# A minibinder on the surface of hemerythrin

We start with a 70-residue minibinder that lays its second and third helices against hemerythrin, an iron-containing oxygen-binding protein, here from a bilaterian animal.

Starting design: SYEGMTPEQMIDKAMDADDGQDEMMSLVNKYKKLGEYDGKAAAIAKELMKLMVEKYDEEKERRAKRAAQQ

Target: MGKHAIPEPYKWNDSFQVFYDSIDKQHQGLFDGVFAVEKAPGDGGKLAALVKIVGDHFSAEEAMMTAKNYPAFSDHKAKHDEFLGTIKGLSAPVDGKTVDFAKDWLVNHIKEIDFGYKGKL

The two are predicted to dock like this:
Amino acid sequence: MGKHAIPEPYKWNDSFQVFYDSIDKQHQGLFDGVFAVEKAPGDGGKLAALVKIVGDHFSAEEAMMTAKNYPAFSDHKAKHDEFLGTIKGLSAPVDGKTVDFAKDWLVNHIKEIDFGYKGKL
Amino acid sequence: SYEGMTPEQMIDKAMDADDGQDEMMSLVNKYKKLGEYDGKAAAIAKELMKLMVEKYDEEKERRAKRAAQQ
Repeated sequence: MGKHAIPEPYKWNDSFQVFYDSIDKQHQGLFDGVFAVEKAPGDGGKLAALVKIVGDHFSAEEAMMTAKNYPAFSDHKAKHDEFLGTIKGLSAPVDGKTVDFAKDWLVNHIKEIDFGYKGKL
Repeated sequence: SYEGMTPEQMIDKAMDADDGQDEMMSLVNKYKKLGEYDGKAAAIAKELMKLMVEKYDEEKERRAKRAAQQ
């Protein structure tokens, strides 16, 4: 259970800014992807799209970290791999408790982990 | 260590960690990987995944209940 409030409706807002335009845009896409699954939990296409968007975002964020030799890269990637592995195991329909778990993870990952790279990439 | 624990005991311990969601997911993914070679480990992975989501939901509801009483 994380420390940060989950926005309702589930949408990115300025409190999540990391101040890299590409990453902030990708984060908005993650919020939209989770929200789409929430509103249509039986839609396997929306689940597959979420998994793809999450994977592509993690790869892009990790590439920025490796390009700068970011000291916490390995620990950060480990958290990415764990979440991606978890959502790859899901099947539609996606249970509402599982959606809430994912919402909480994403909010707290951004504010507790991603905020660590502000100004360093 | 999780040695000698039932799946429920493992999840309860993992949830108490500082980053409990990440610790619980790490535990699930460990057993998923072992499950590629061992059907018993694969069954444990499925049980851990279910317990992880259930324990998170129980904690969420517990917090919502406390907030409504304040």

Every structure and binding effect we discuss comes from computation, with nothing measured at the bench.

On binder helix 2, Q21 and M25 rest against the target's aromatic pair, F101 and W105, while D22 and the nearby loop residue D19 form salt bridges with target K79. Binder helix 3 runs past target K97, T98 and F101 and reaches the target's N-terminal M1. We compare each mutant with the parent, meaning the best design so far.

## Helix 3 around target F101

We begin with a note on Y56K: it greatly weakens predicted affinity for the target. The parent's tyrosine lies against target M1, D100, F101 and D104 and hydrogen-bonds to the D100 backbone. Lysine might seem to suit those aspartates, but the mutant has no reliable placement. A flexible, charged chain probably cannot replace the broad ring.

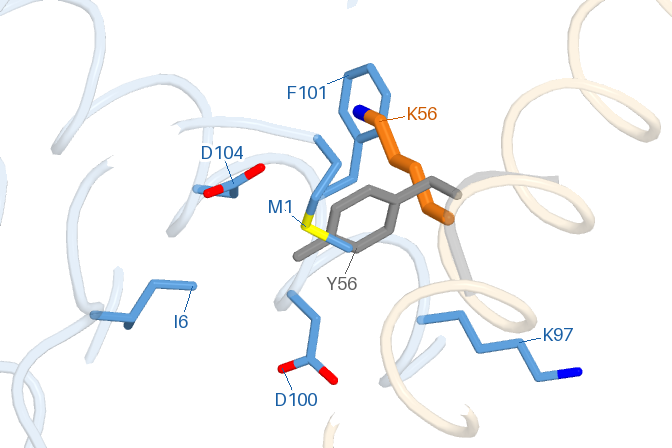
Y56K overlaid on the parent's pose, with the old side chain gray, the new one orange, and target residues including M1, D100, F101 and D104 blue. The close-ups each come from a single predicted structure, whose polar contacts are dashed; the text counts only contacts that most of the models share.

When M52V is applied, contact with the target should weaken sharply. Methionine reaches target F101, whereas with valine the model cannot settle on a binding mode. Valine is shorter and less comfortable in a helix, and either property could matter.

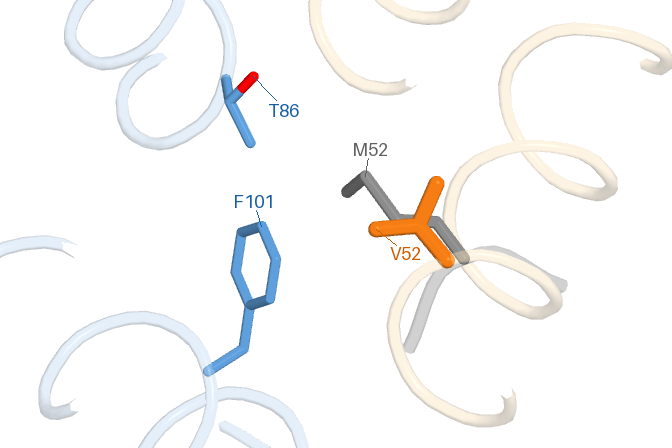
M52V beside target T86 and F101.

The model's output for V53W is severely impaired binding. The parent's valine fits against target K97 and T98. Tryptophan yields no trustworthy pose, plausibly because its double ring needs more room than this spot offers.

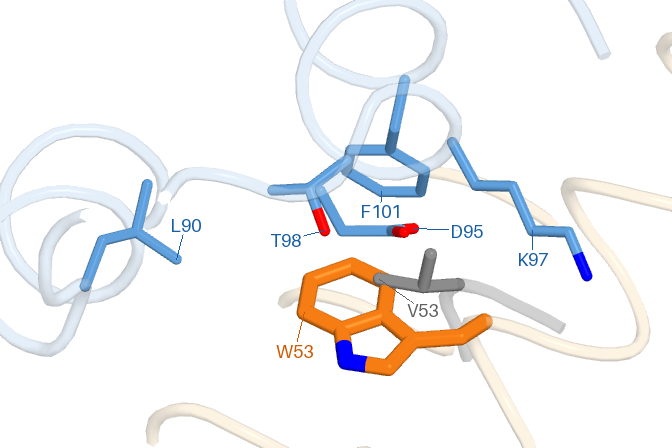
V53W overlaid on the parent's pose, near target L90, K97, T98 and F101.

## The target's aromatic pair and its surroundings

Within the binder, the Q21N substitution greatly decreases predicted affinity. Glutamine lies against target F101 and W105 and hydrogen-bonds to the F101 backbone. Asparagine keeps the amide but is one carbon shorter, and the placement becomes uncertain. We can infer that reach matters here.

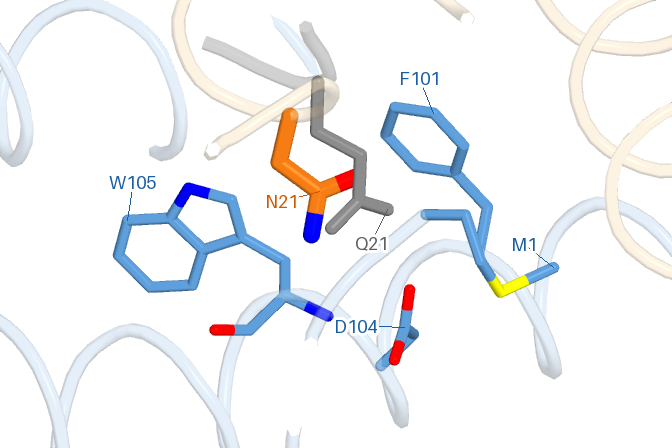
Q21N overlaid on the parent's pose, near target F101 and W105.

When E59L is modeled, the complex is strongly destabilized. This helix 3 glutamate only grazes target M1, yet the leucine mutant has no dependable pose. The contacts do not explain so large a loss.

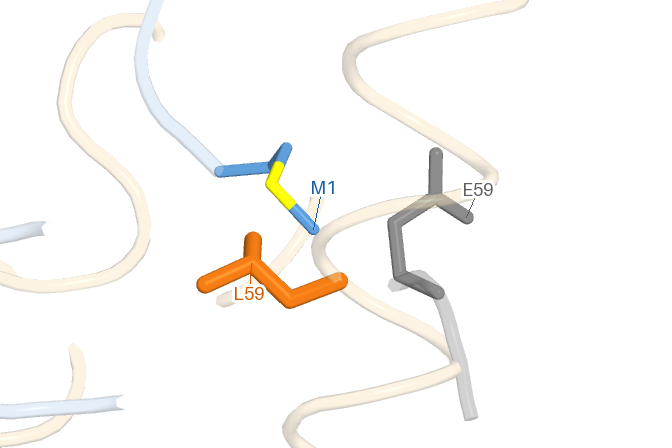
E59L overlaid on the parent's pose, beside target M1.

As for N29H, it weakens predicted affinity by a wide margin. The helix 2 asparagine hydrogen-bonds to the backbone of target E82. Histidine may lose that bond without offering enough in return, though we have no credible complex to inspect.

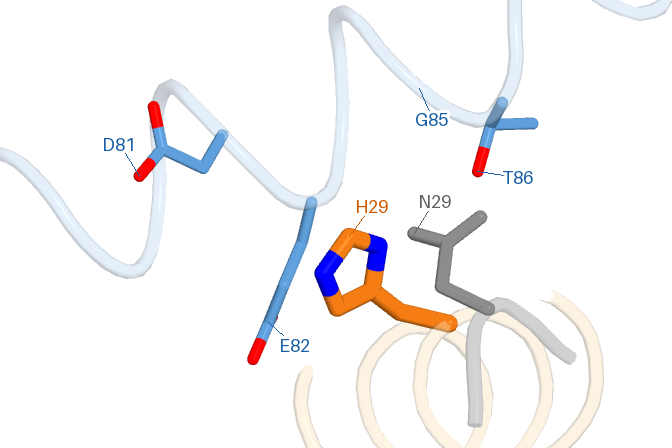
N29H near target D81, E82, G85 and T86.

With Q21W applied, contact with the target is expected to weaken greatly. An aromatic side chain looks reasonable beside target F101 and W105, but the model cannot place this mutant with confidence. Together with Q21N, this suggests that the site suits glutamine's particular combination of length, slimness and hydrogen bonding.

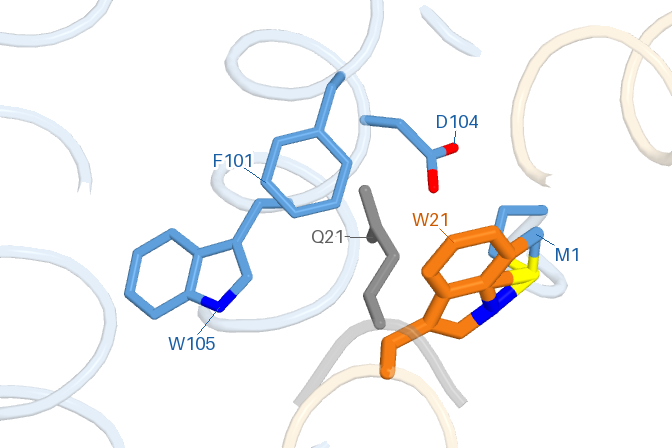
Q21W near target F101, D104 and W105.

## Helix 2 along target K79 to T86

For M25I, the model reports improved binding. Methionine touches target E82, F83, T86, F101 and W105, and isoleucine keeps all but T86. Elsewhere, binder Y56 gains a hydrogen bond to the backbone of target G2, while binder S26 stops packing against target E82. The compact, less flexible isoleucine may seat the helix better on the aromatic patch. This mutant becomes the parent.

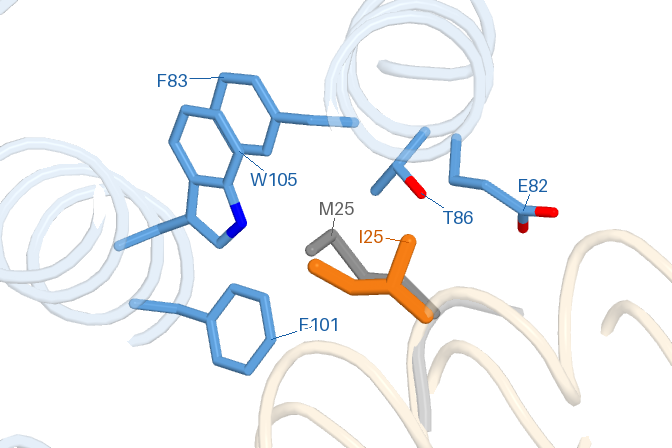
M25I among target E82, F83, T86, F101 and W105.

In this parent, the K32Q substitution decreases computed affinity. Lysine hydrogen-bonds to the backbone of target G85, and glutamine bonds to that of T86 instead. Farther away, binder Q21 loses its hold on target F101 and W105, while it and binder R63 gain contacts at the target's N-terminus. That seems a poor exchange, and K32 stays.

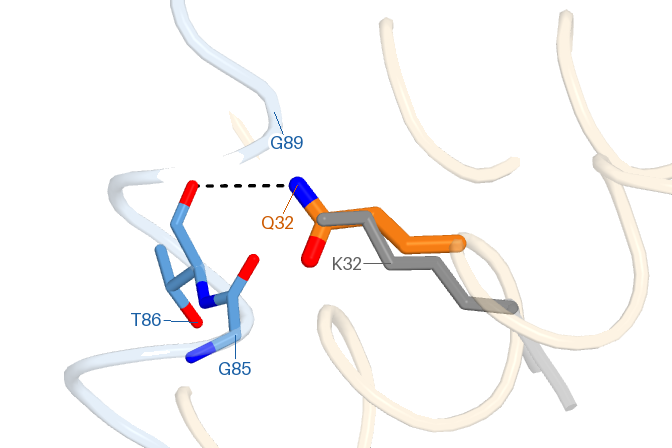
K32Q near target G85, T86 and G89.

When N29Y is modeled, the complex is greatly stabilized. Asparagine's hydrogen bond to the target E82 backbone goes, but tyrosine spreads across target D81, E82 and G85. Binder K32 also trades its bond to target G85 for packing against T86. Glycine leaves an open patch on a helix, and tyrosine may cover it in a way that the smaller, more polar histidine ring cannot. We carry Y29 forward alongside I25.

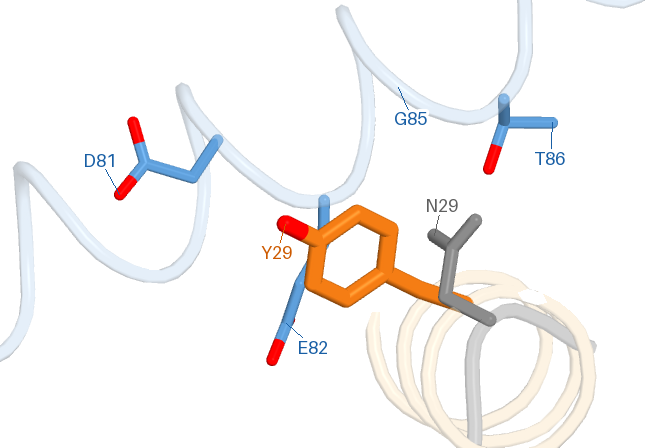
N29Y near target D81, E82, G85 and T86.

Turning to D22Y, we note much weaker predicted affinity. Aspartate forms a salt bridge with target K79 and a hydrogen bond with target W105, whereas tyrosine merely leans on K79. Binder D19 loses its own salt bridge too, and binder Q21 lets go of target F101. The small acid appears to keep this whole region aligned, so it remains.

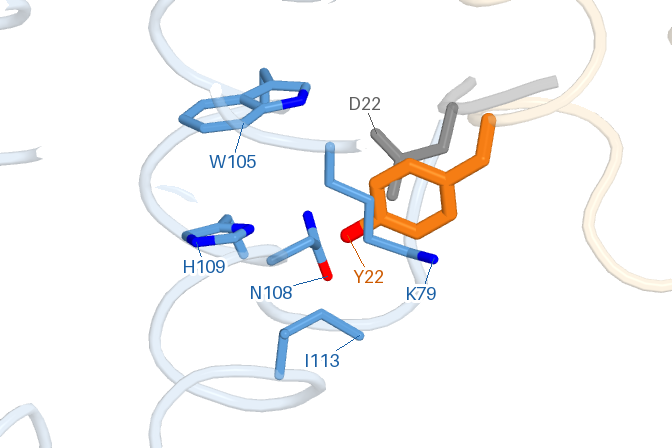
D22Y near target K79, W105, N108 and H109.

## The rim, at target M1, E82 and K79

When M15L is applied, contact with the target should strengthen, according to the model. This helix 1 methionine has no consistent contact with the target, and leucine only brushes target M1. That hardly explains the gain, although an effect on the binder's own packing is possible. L15 joins the parent.

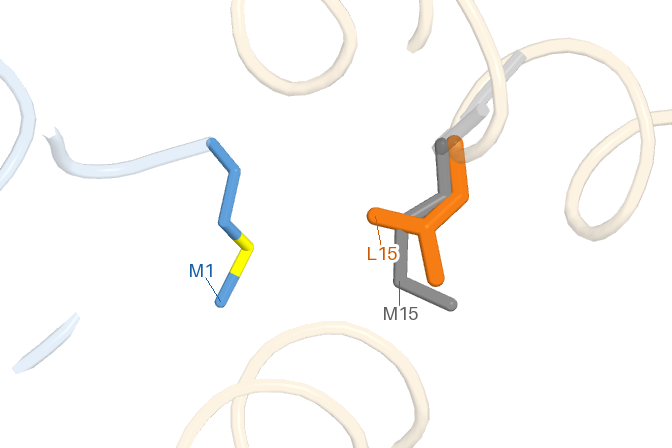
M15L beside target M1.

The model's output for S26K is essentially unaltered binding. In the parent, this helix 2 serine hydrogen-bonds to target E82. Lysine rests against the same glutamate without forming a salt bridge, so one modest contact seems to replace another. We keep serine.

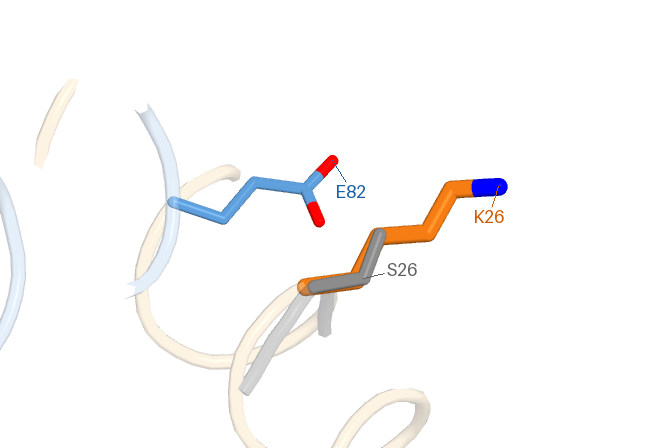
S26K beside target E82.

Within the binder's loop, the D19F substitution sharply decreases expected affinity. Phenylalanine cannot reproduce aspartate's salt bridge to target K79, and no convincing arrangement emerges. As at binder position 22, a ring seems a poor replacement for an acid facing that lysine.

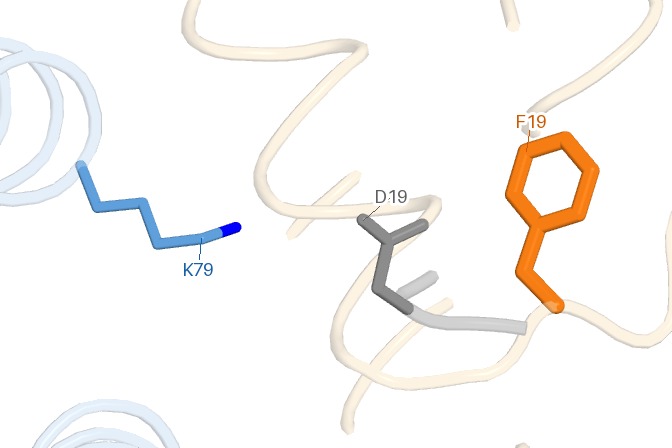
D19F overlaid on the parent's pose, beside target K79.

## The hydrophobic center

When V53F is modeled, the complex is heavily destabilized. Phenylalanine keeps valine's contacts with target K97 and T98 and adds L90 and F101, and binder E54 now touches target K97. However, binder D19 loses its salt bridge to target K79, and binder Q21 leaves target F101 for M1 and G2. As with tryptophan, bulk here probably disturbs the overall fit, so extra local contact comes at a cost elsewhere.

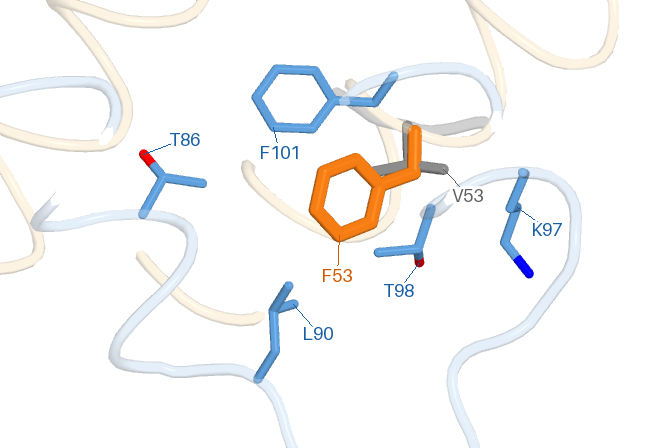
V53F among target L90, K97, T98 and F101.

A note on the reversion I25M: it greatly weakens predicted affinity. Isoleucine sits against target E82, F83, F101 and W105, and restoring methionine leaves the binding mode unresolved. The direction agrees with M25I, but the starting design does dock with methionine. The preference for isoleucine may therefore be stronger once L15 and Y29 are present in the binder.

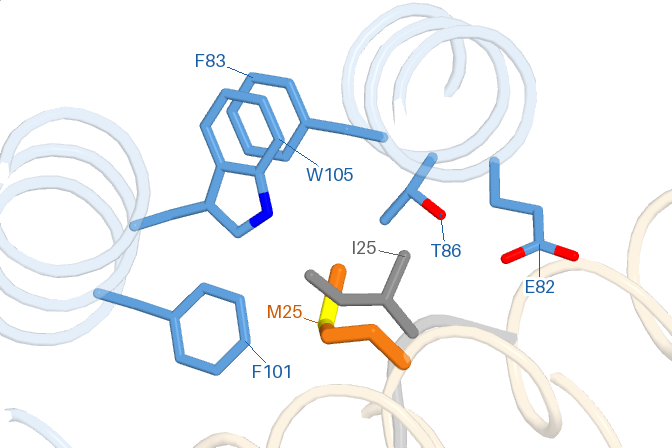
I25M overlaid on the parent's pose, among target E82, F83, F101 and W105.

## The interface as a whole

The best design combines M15L, M25I and N29Y. It is predicted to bind far better than the starting design, and its interface is modeled with confidence.

Final design: SYEGMTPEQMIDKALDADDGQDEMISLVYKYKKLGEYDGKAAAIAKELMKLMVEKYDEEKERRAKRAAQQ

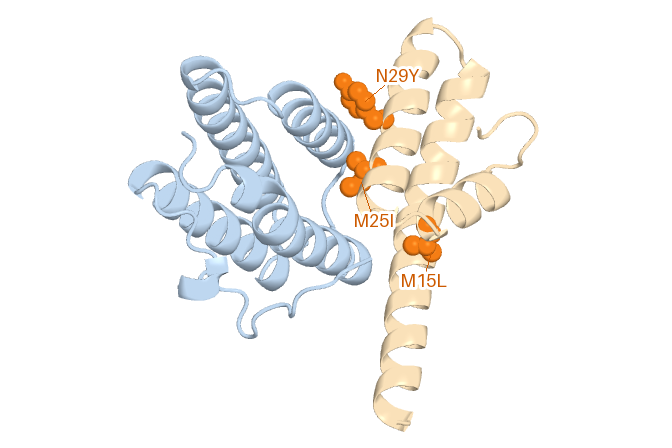
The final complex, with the target pale blue, the binder pale orange, and side chains that differ from the start as orange spheres.

So what does this target want from a binder? At the center, the predictions favor hydrophobic side chains of particular shapes: isoleucine at binder position 25 against target F83, F101 and W105, a long methionine at 52 and a tyrosine at 56 reaching target F101, and a small valine at 53 beside target K97 and T98. They also favor tyrosine at binder position 29, lying over target D81, E82 and G85.

Around that packing, the predictions favor specific polar contacts: binder Q21 reaching the target F101 backbone, and binder D19 and D22 facing target K79. Lysine is preferred to glutamine at binder position 32, while 26 accepts serine or lysine. Binder L15 and E59 are favored over the alternatives tried, for reasons the contacts leave open.

The predictions argue against shortening binder residues 21 or 52, putting large rings at 21 or 53, exchanging the ring at 56 for lysine, or trading the acids at 19 and 22 for aromatics. In these models, a new contact seems to help only when the existing anchors stay in place.